Designing a minibinder against UPF0587 protein v1g245604

The binder covers a patch of strands and adjoining loops on UPF0587 protein v1g245604 from Schistocerca, where exposed hydrophobic side chains lie among acidic ones. All structures and binding outcomes here are computed predictions, not measurements.

Target sequence: MVRFSVYVKAETENVETLFFNPDEYVWNIMVKCANCKEVYDNWQTLCKSVTKPLRVGRGYVHYSSKCKFCKMENSIIIMEDSMKPYDGNRNDFQPIATFECRGIELMGIRPGGGWIVTTKRNNSTFTDINLDEDYVEYNEEGVLSILDFECQVRRS

Starting 76-residue binder: QKKSKSEKEREEEKKQRRYKKRTEEALKKIENEKEKKMLEEMFRGASPKAYKRIYILVLLALKGEKRERERKKKKQ

In silico complex, binder last:
Amino acid sequence: MVRFSVYVKAETENVETLFFNPDEYVWNIMVKCANCKEVYDNWQTLCKSVTKPLRVGRGYVHYSSKCKFCKMENSIIIMEDSMKPYDGNRNDFQPIATFECRGIELMGIRPGGGWIVTTKRNNSTFTDINLDEDYVEYNEEGVLSILDFECQVRRS
Amino acid sequence: QKKSKSEKEREEEKKQRRYKKRTEEALKKIENEKEKKMLEEMFRGASPKAYKRIYILVLLALKGEKRERERKKKKQ
């Protein structure tokens, strides 16, 4: 069992926090089999609110698959207490989630959509933001921007 | 660890080059020729420290064009 933490950093203006609804957010992950080291062909998805029972033993996981090459079964659990908003008042990599992986390695993520920003100036909320691309907005508060959104996966 | 003055200058230059390139790429996507020409002239006359701000202006223009296209589709 190995833990991987996702860190994010962005160049922001007028951002107090960046987060998402933990129950609805769809994680887009790139993974590789820990046994045969084959990288999966496609982005995999998991969501906190969608669980699957373990094939062996008791409990639930958020992702389960069988390597199509070596047939090893694997699973991923999102650690609920690890999901944290990004603090826009800092300009550094910040941990936003940790995953427990069995038989599979987290190689990367892309942020996708579903992001929620809370602004500094008026504490306004903008939703359904897709951070695969640079994001800008302009209103009575002035410019809101989220640029250079970066994700790093760190084994913990 | 505190960065040296030379390191900070290098990082700033890298950021300026990054936003210069992104501005150039984003300008190609603007469909409104009058607005594109205006932003290109602003970009041409800008110092490197202004590239990030101009990039944001170009992105706002692209967002406005996208919203206009989407509004027209809903009317059809």

The binder's helix 3 lays Tyr55, Ile56, Leu59 and Leu60 over a surface that includes the target's Val136, Tyr138 and Leu147, while Tyr19 of helix 1 meets the target's Leu147 and Asp148. Binder lysines and arginines pair with the target's Glu11, Glu13, Asp134, Glu137 and Asp148. Each variant is built on and compared with the reference, the best design so far. Mutations are always in the binder.

The first variant combines K52Y and R67Y. Lys52 touches the target's Leu147 and forms a salt bridge with its Glu11, while Arg67 pairs with its Glu137. The pair is predicted to weaken affinity. Tyr52 keeps the Leu147 contact and hydrogen-bonds to target Glu13, but Tyr67 finds no steady partner. Giving up two positive charges on an acidic surface may be the cost.

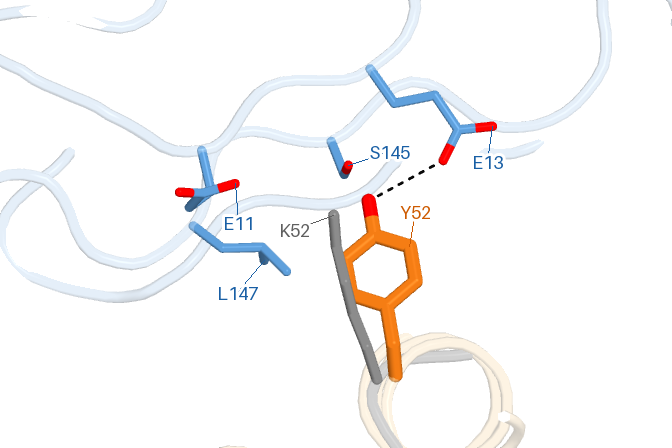
K52Y beside target Glu11, Glu13, Ser145 and Leu147, with the old side chain gray, the new one orange and target residues blue. Here and below, any dashes link polar atoms that lie close in one sampled model; a bond that most other predictions lack is treated as absent in the text.

Next come A50E and L60I. Ala50 has no steady target contact, and Leu60 rests on target Val136, Glu137 and Tyr138. Once these are introduced, the design becomes a tighter binder in the prediction, and both carry forward. Glu50 makes no lasting contact, while Ile60 trades Glu137 for target Val143. Binder Ile56 gains target Ser145, and binder Lys63 settles against Val136 and Tyr138. Closer packing may help, though neither mutation is tested alone.

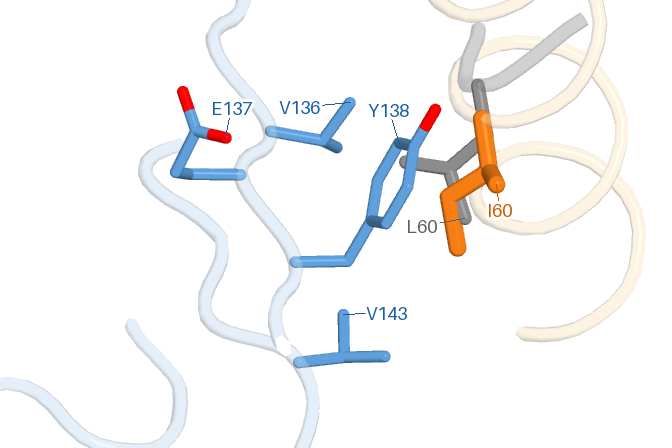
L60I with target Val136, Glu137, Tyr138 and Val143.

L59I and R67L alter Leu59, which sits on target Val136, and Arg67, which now binds both Glu137 and Tyr138 of the target. Relative to the reference, they are predicted to be highly detrimental. Ile59 still touches Val136, but Leu67 loses its hold, and binder residues 56, 60 and 63 each shed a contact. The missing charge and isoleucine's branching near the backbone could both unsettle the helix's fit.

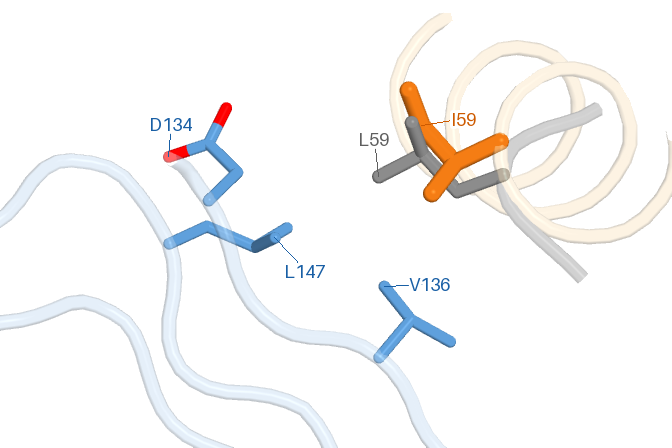
L59I with target Asp134, Val136 and Leu147.

I54V changes a residue with no steady target contact, and I60L replaces the isoleucine touching target Val136, Tyr138 and Val143. I'd call this pair about neutral for predicted binding, so the reference stays. Val54 remains uninvolved, Leu60 recovers its original contacts, and binder Lys63 loses its added packing. Position 60 seems to accept either isomer.

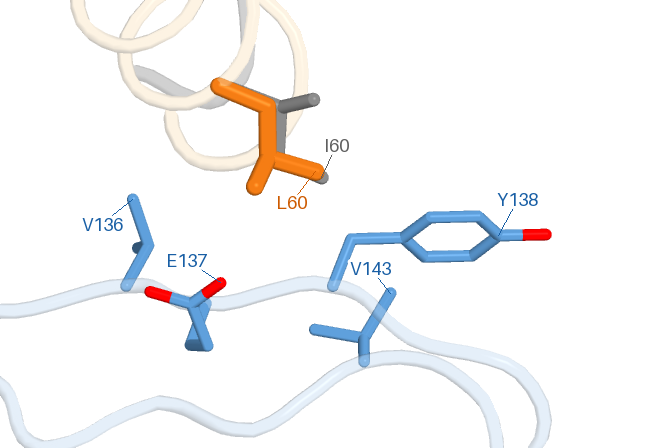
I60L with target Val136, Glu137, Tyr138 and Val143.

E11G removes the binder's own Glu11, which has no regular partner on the target. K63P removes a lysine that hydrogen-bonds to the backbone of target Val136, lies against Val136 and Tyr138, and pairs with Glu137. The model reports greatly impaired binding. Neither new residue holds the target, the binder shifts position, and its Arg67 loses Glu137. Proline cannot supply lysine's bonds, and both proline and glycine tend to destabilize helices, which may compound the loss.

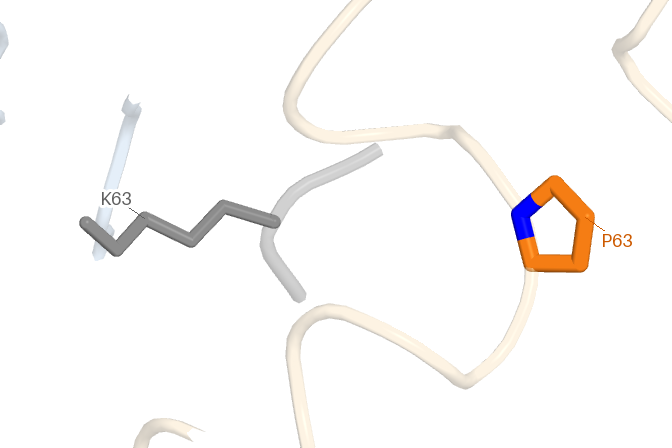
K63P, with the old binder superimposed on the new pose and no target residue close enough to draw.

I56Q and L59Y replace Ile56, which touches target Ser145 and Leu147, and Leu59, on target Val136. Together they are expected to weaken affinity sharply. Gln56 hydrogen-bonds to target Glu13 and Ser145, and Tyr59 to the backbone of target Asp134, but binder Lys63 loses its backbone bond and Ile60 loses Val143. The new hydrogen bonds apparently do not repay the disturbed hydrophobic fit.

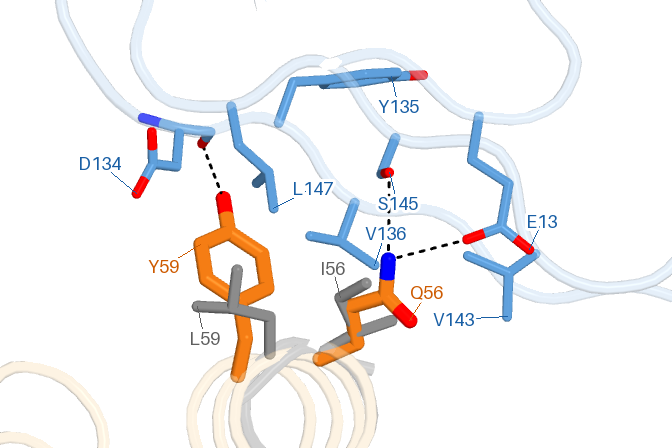
I56Q and L59Y with target Glu13, Asp134, Tyr135, Val136, Val143, Ser145 and Leu147.

K52Y and L59Y are then combined, replacing the lysine on target Glu11 and Leu147 and the leucine on Val136. With these in place, the design is predicted to be a far weaker binder. The model cannot place it reliably, so no new contacts can be read. Two large rings may be hard to accommodate.

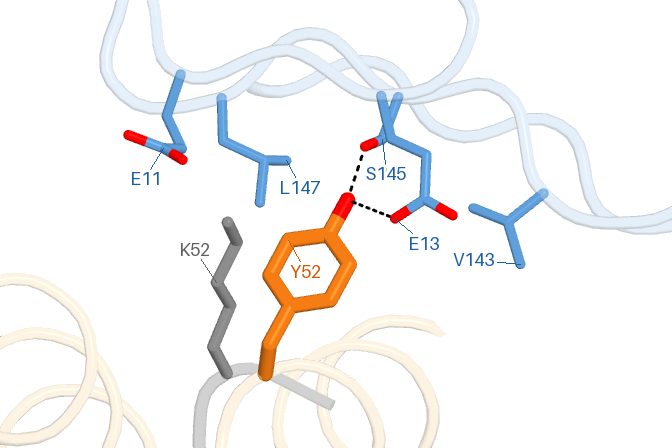
K52Y with target Glu11, Glu13, Val143, Ser145 and Leu147.

L59A shrinks the leucine on target Val136, and K63R changes the lysine spanning Val136, Glu137 and Tyr138. This pair is likely, by the prediction, to be very detrimental. Ala59 still reaches Val136, and Arg63 keeps the backbone bond and salt bridge, but loses Tyr138. Binder residues 52, 56 and 60 also lose packing. With isoleucine, tyrosine and alanine all accompanying large losses, position 59 may need leucine's particular shape.

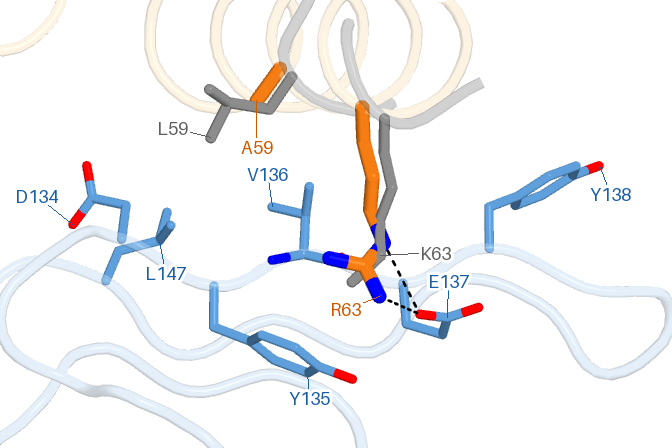
K63R and L59A with target Asp134, Tyr135, Val136, Glu137, Tyr138 and Leu147.

R22F replaces the arginine bridging target Asp134 and Asp148, while I60N replaces the isoleucine on Val136, Tyr138 and Val143. I'd call this a heavy loser for predicted binding. No trustworthy arrangement of the complex emerges. Plausibly both are mismatched, with a nonpolar ring facing acids and a polar amide facing a hydrophobic patch.

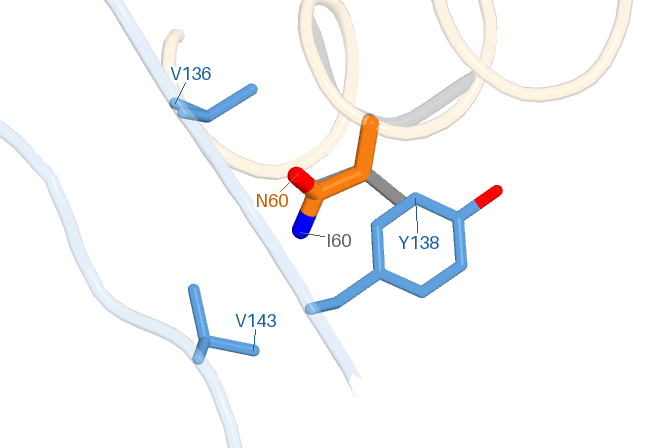
I60N, with the variant superimposed on the earlier design's pose, beside target Val136, Tyr138 and Val143.

R18A and I60A trim Arg18, which pairs with target Asp148, and the same Ile60. The model returns impaired binding. Ala18 has no steady contact, and Ala60 retains only target Tyr138, although binder Ile56 picks up Val136. A lost salt bridge and thinner hydrophobic cover could each contribute.

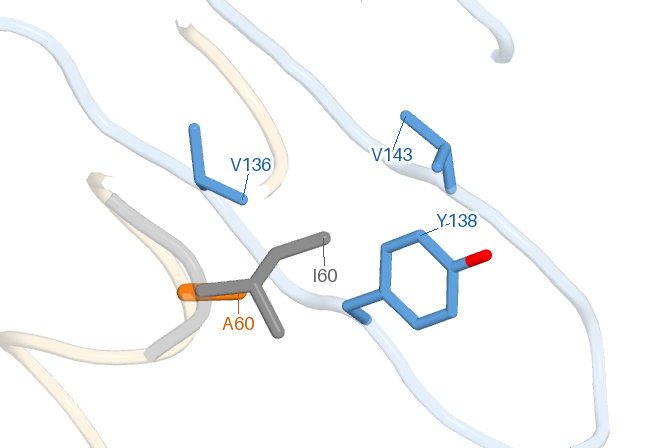
I60A with target Val136, Tyr138 and Val143.

K52R and R67E alter the lysine on target Glu11 and Leu147 and the arginine on Glu137 and Tyr138. Predicted affinity falls. Arg52 only grazes the target, Glu67 has no steady partner, and binder Lys63 loses its backbone bond. An acid at 67 probably suits the neighborhood of Glu137 poorly, and every replacement of Arg67 so far has lost that contact.

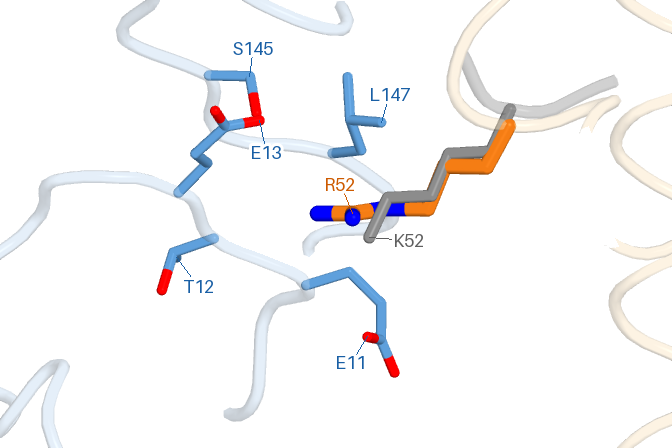
K52R with target Glu11, Thr12, Glu13, Ser145 and Leu147.

R22G and K52F remove the arginine between target Asp134 and Asp148 and the lysine on Glu11 and Leu147. Once they are introduced, the modelled binder becomes much weaker. Gly22 no longer engages the target, and Phe52 keeps only Leu147. Losing the charge between two aspartates is a plausible cause, perhaps aggravated by glycine loosening helix 1.

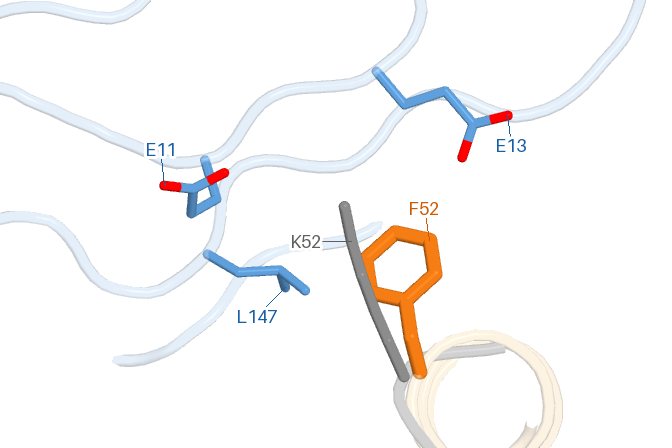
K52F with target Glu11, Glu13 and Leu147.

R18E reverses the charge paired with target Asp148, and K63L replaces the lysine along Val136, Glu137 and Tyr138. The combination is computed to be detrimental relative to the reference. Glu18 sits near Asp148, where repulsion is likely. Leu63 lies against Glu137 and Tyr138, but its side chain can form neither the salt bridge nor the hydrogen bond.

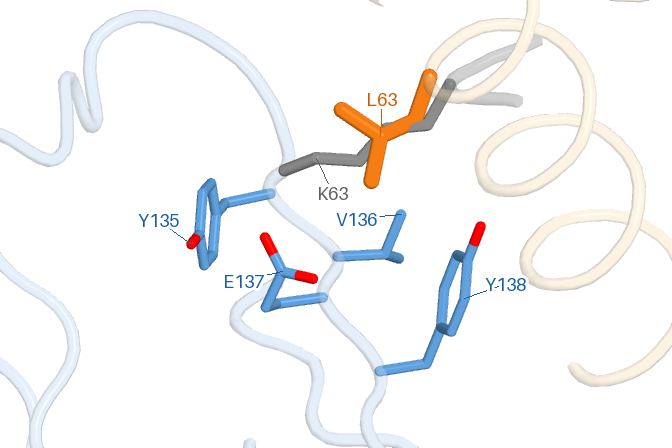
K63L with target Tyr135, Val136, Glu137 and Tyr138.

R22K changes the arginine bridging target Asp134 and Asp148, and I60L again changes the isoleucine on Val136, Tyr138 and Val143. I'd call this a winner for predicted binding, and it becomes the reference. Lys22 keeps both salt bridges, and Leu60 exchanges Val143 for Glu137, while binder Ile56 and Lys63 lose some packing. The contacts do not explain the gain. The earlier neutral result with I60L hints at Lys22, but that variant also carried I54V.

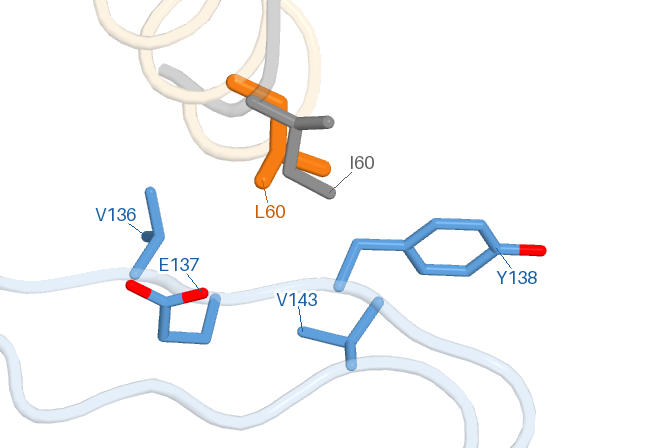
I60L with target Val136, Glu137, Tyr138 and Val143.

K8E changes a lysine with no steady target contact, and K52Q the one on target Glu11 and Leu147. The model gives essentially unaltered binding, and neither is kept. Glu8 stays uninvolved, and Gln52 retains Leu147 without the salt bridge. That bridge therefore looks dispensable, so earlier losses involving position 52 may reflect bulk or the accompanying mutations.

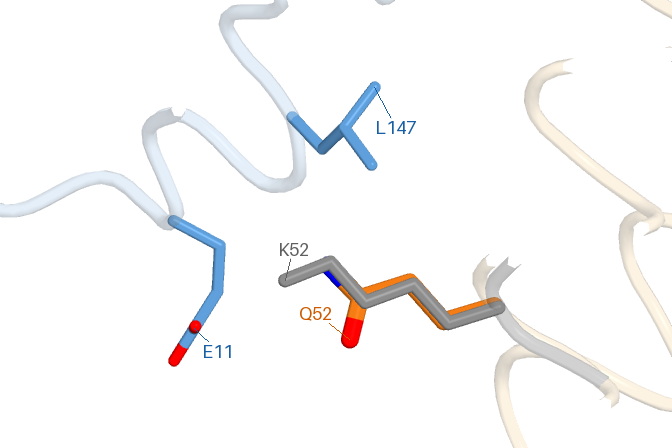
K52Q with target Glu11 and Leu147.

K3L, in a loop, and E13R, at the binder's own Glu13 in helix 1, change residues without lasting target contacts. They leave predicted affinity about as it is, and the reference stands. Neither new side chain engages the target, which probably explains the indifference.

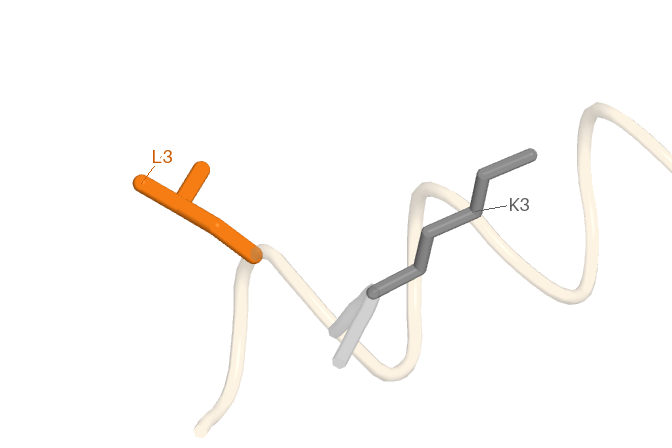
K3L, with the old binder superimposed on the new pose and no target residue near enough to draw.

The best design overall is the one produced by R22K and I60L. Since Leu60 is restored, it differs from the start only by R22K and A50E. It is predicted to bind better than the start, with a confidently modelled interface.

Final sequence: QKKSKSEKEREEEKKQRRYKKKTEEALKKIENEKEKKMLEEMFRGASPKEYKRIYILVLLALKGEKRERERKKKKQ

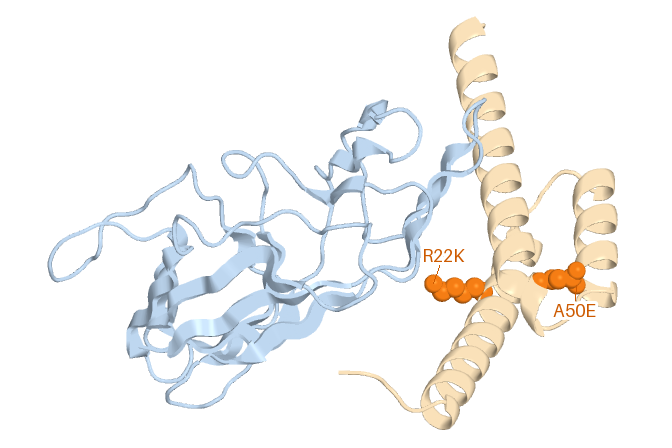
The final complex, with the target pale blue, the binder pale orange and side chains differing from the start as orange spheres.

The predictions favor an aliphatic center on the binder's helix 3: Ile56 against target Val143 and Leu147, Leu59 on Val136, and leucine or isoleucine at 60 over Val136 and Tyr138. Around it they favor positive charges, with binder Arg18 at target Asp148, Lys22 between Asp134 and Asp148, and Lys63 and Arg67 at Glu137, Lys63 also bonding to the Val136 backbone. Binder position 52 tolerates glutamine as well as lysine. The binder's Lys15, Tyr19, Arg53 and Tyr55 also make contacts but remain untested. Although paired mutations leave individual blame uncertain, the predictions argue against reshaping Leu59, putting small or polar residues in the center, removing or reversing the charges at 18, 22, 63 and 67, and placing proline or glycine at helical contact positions.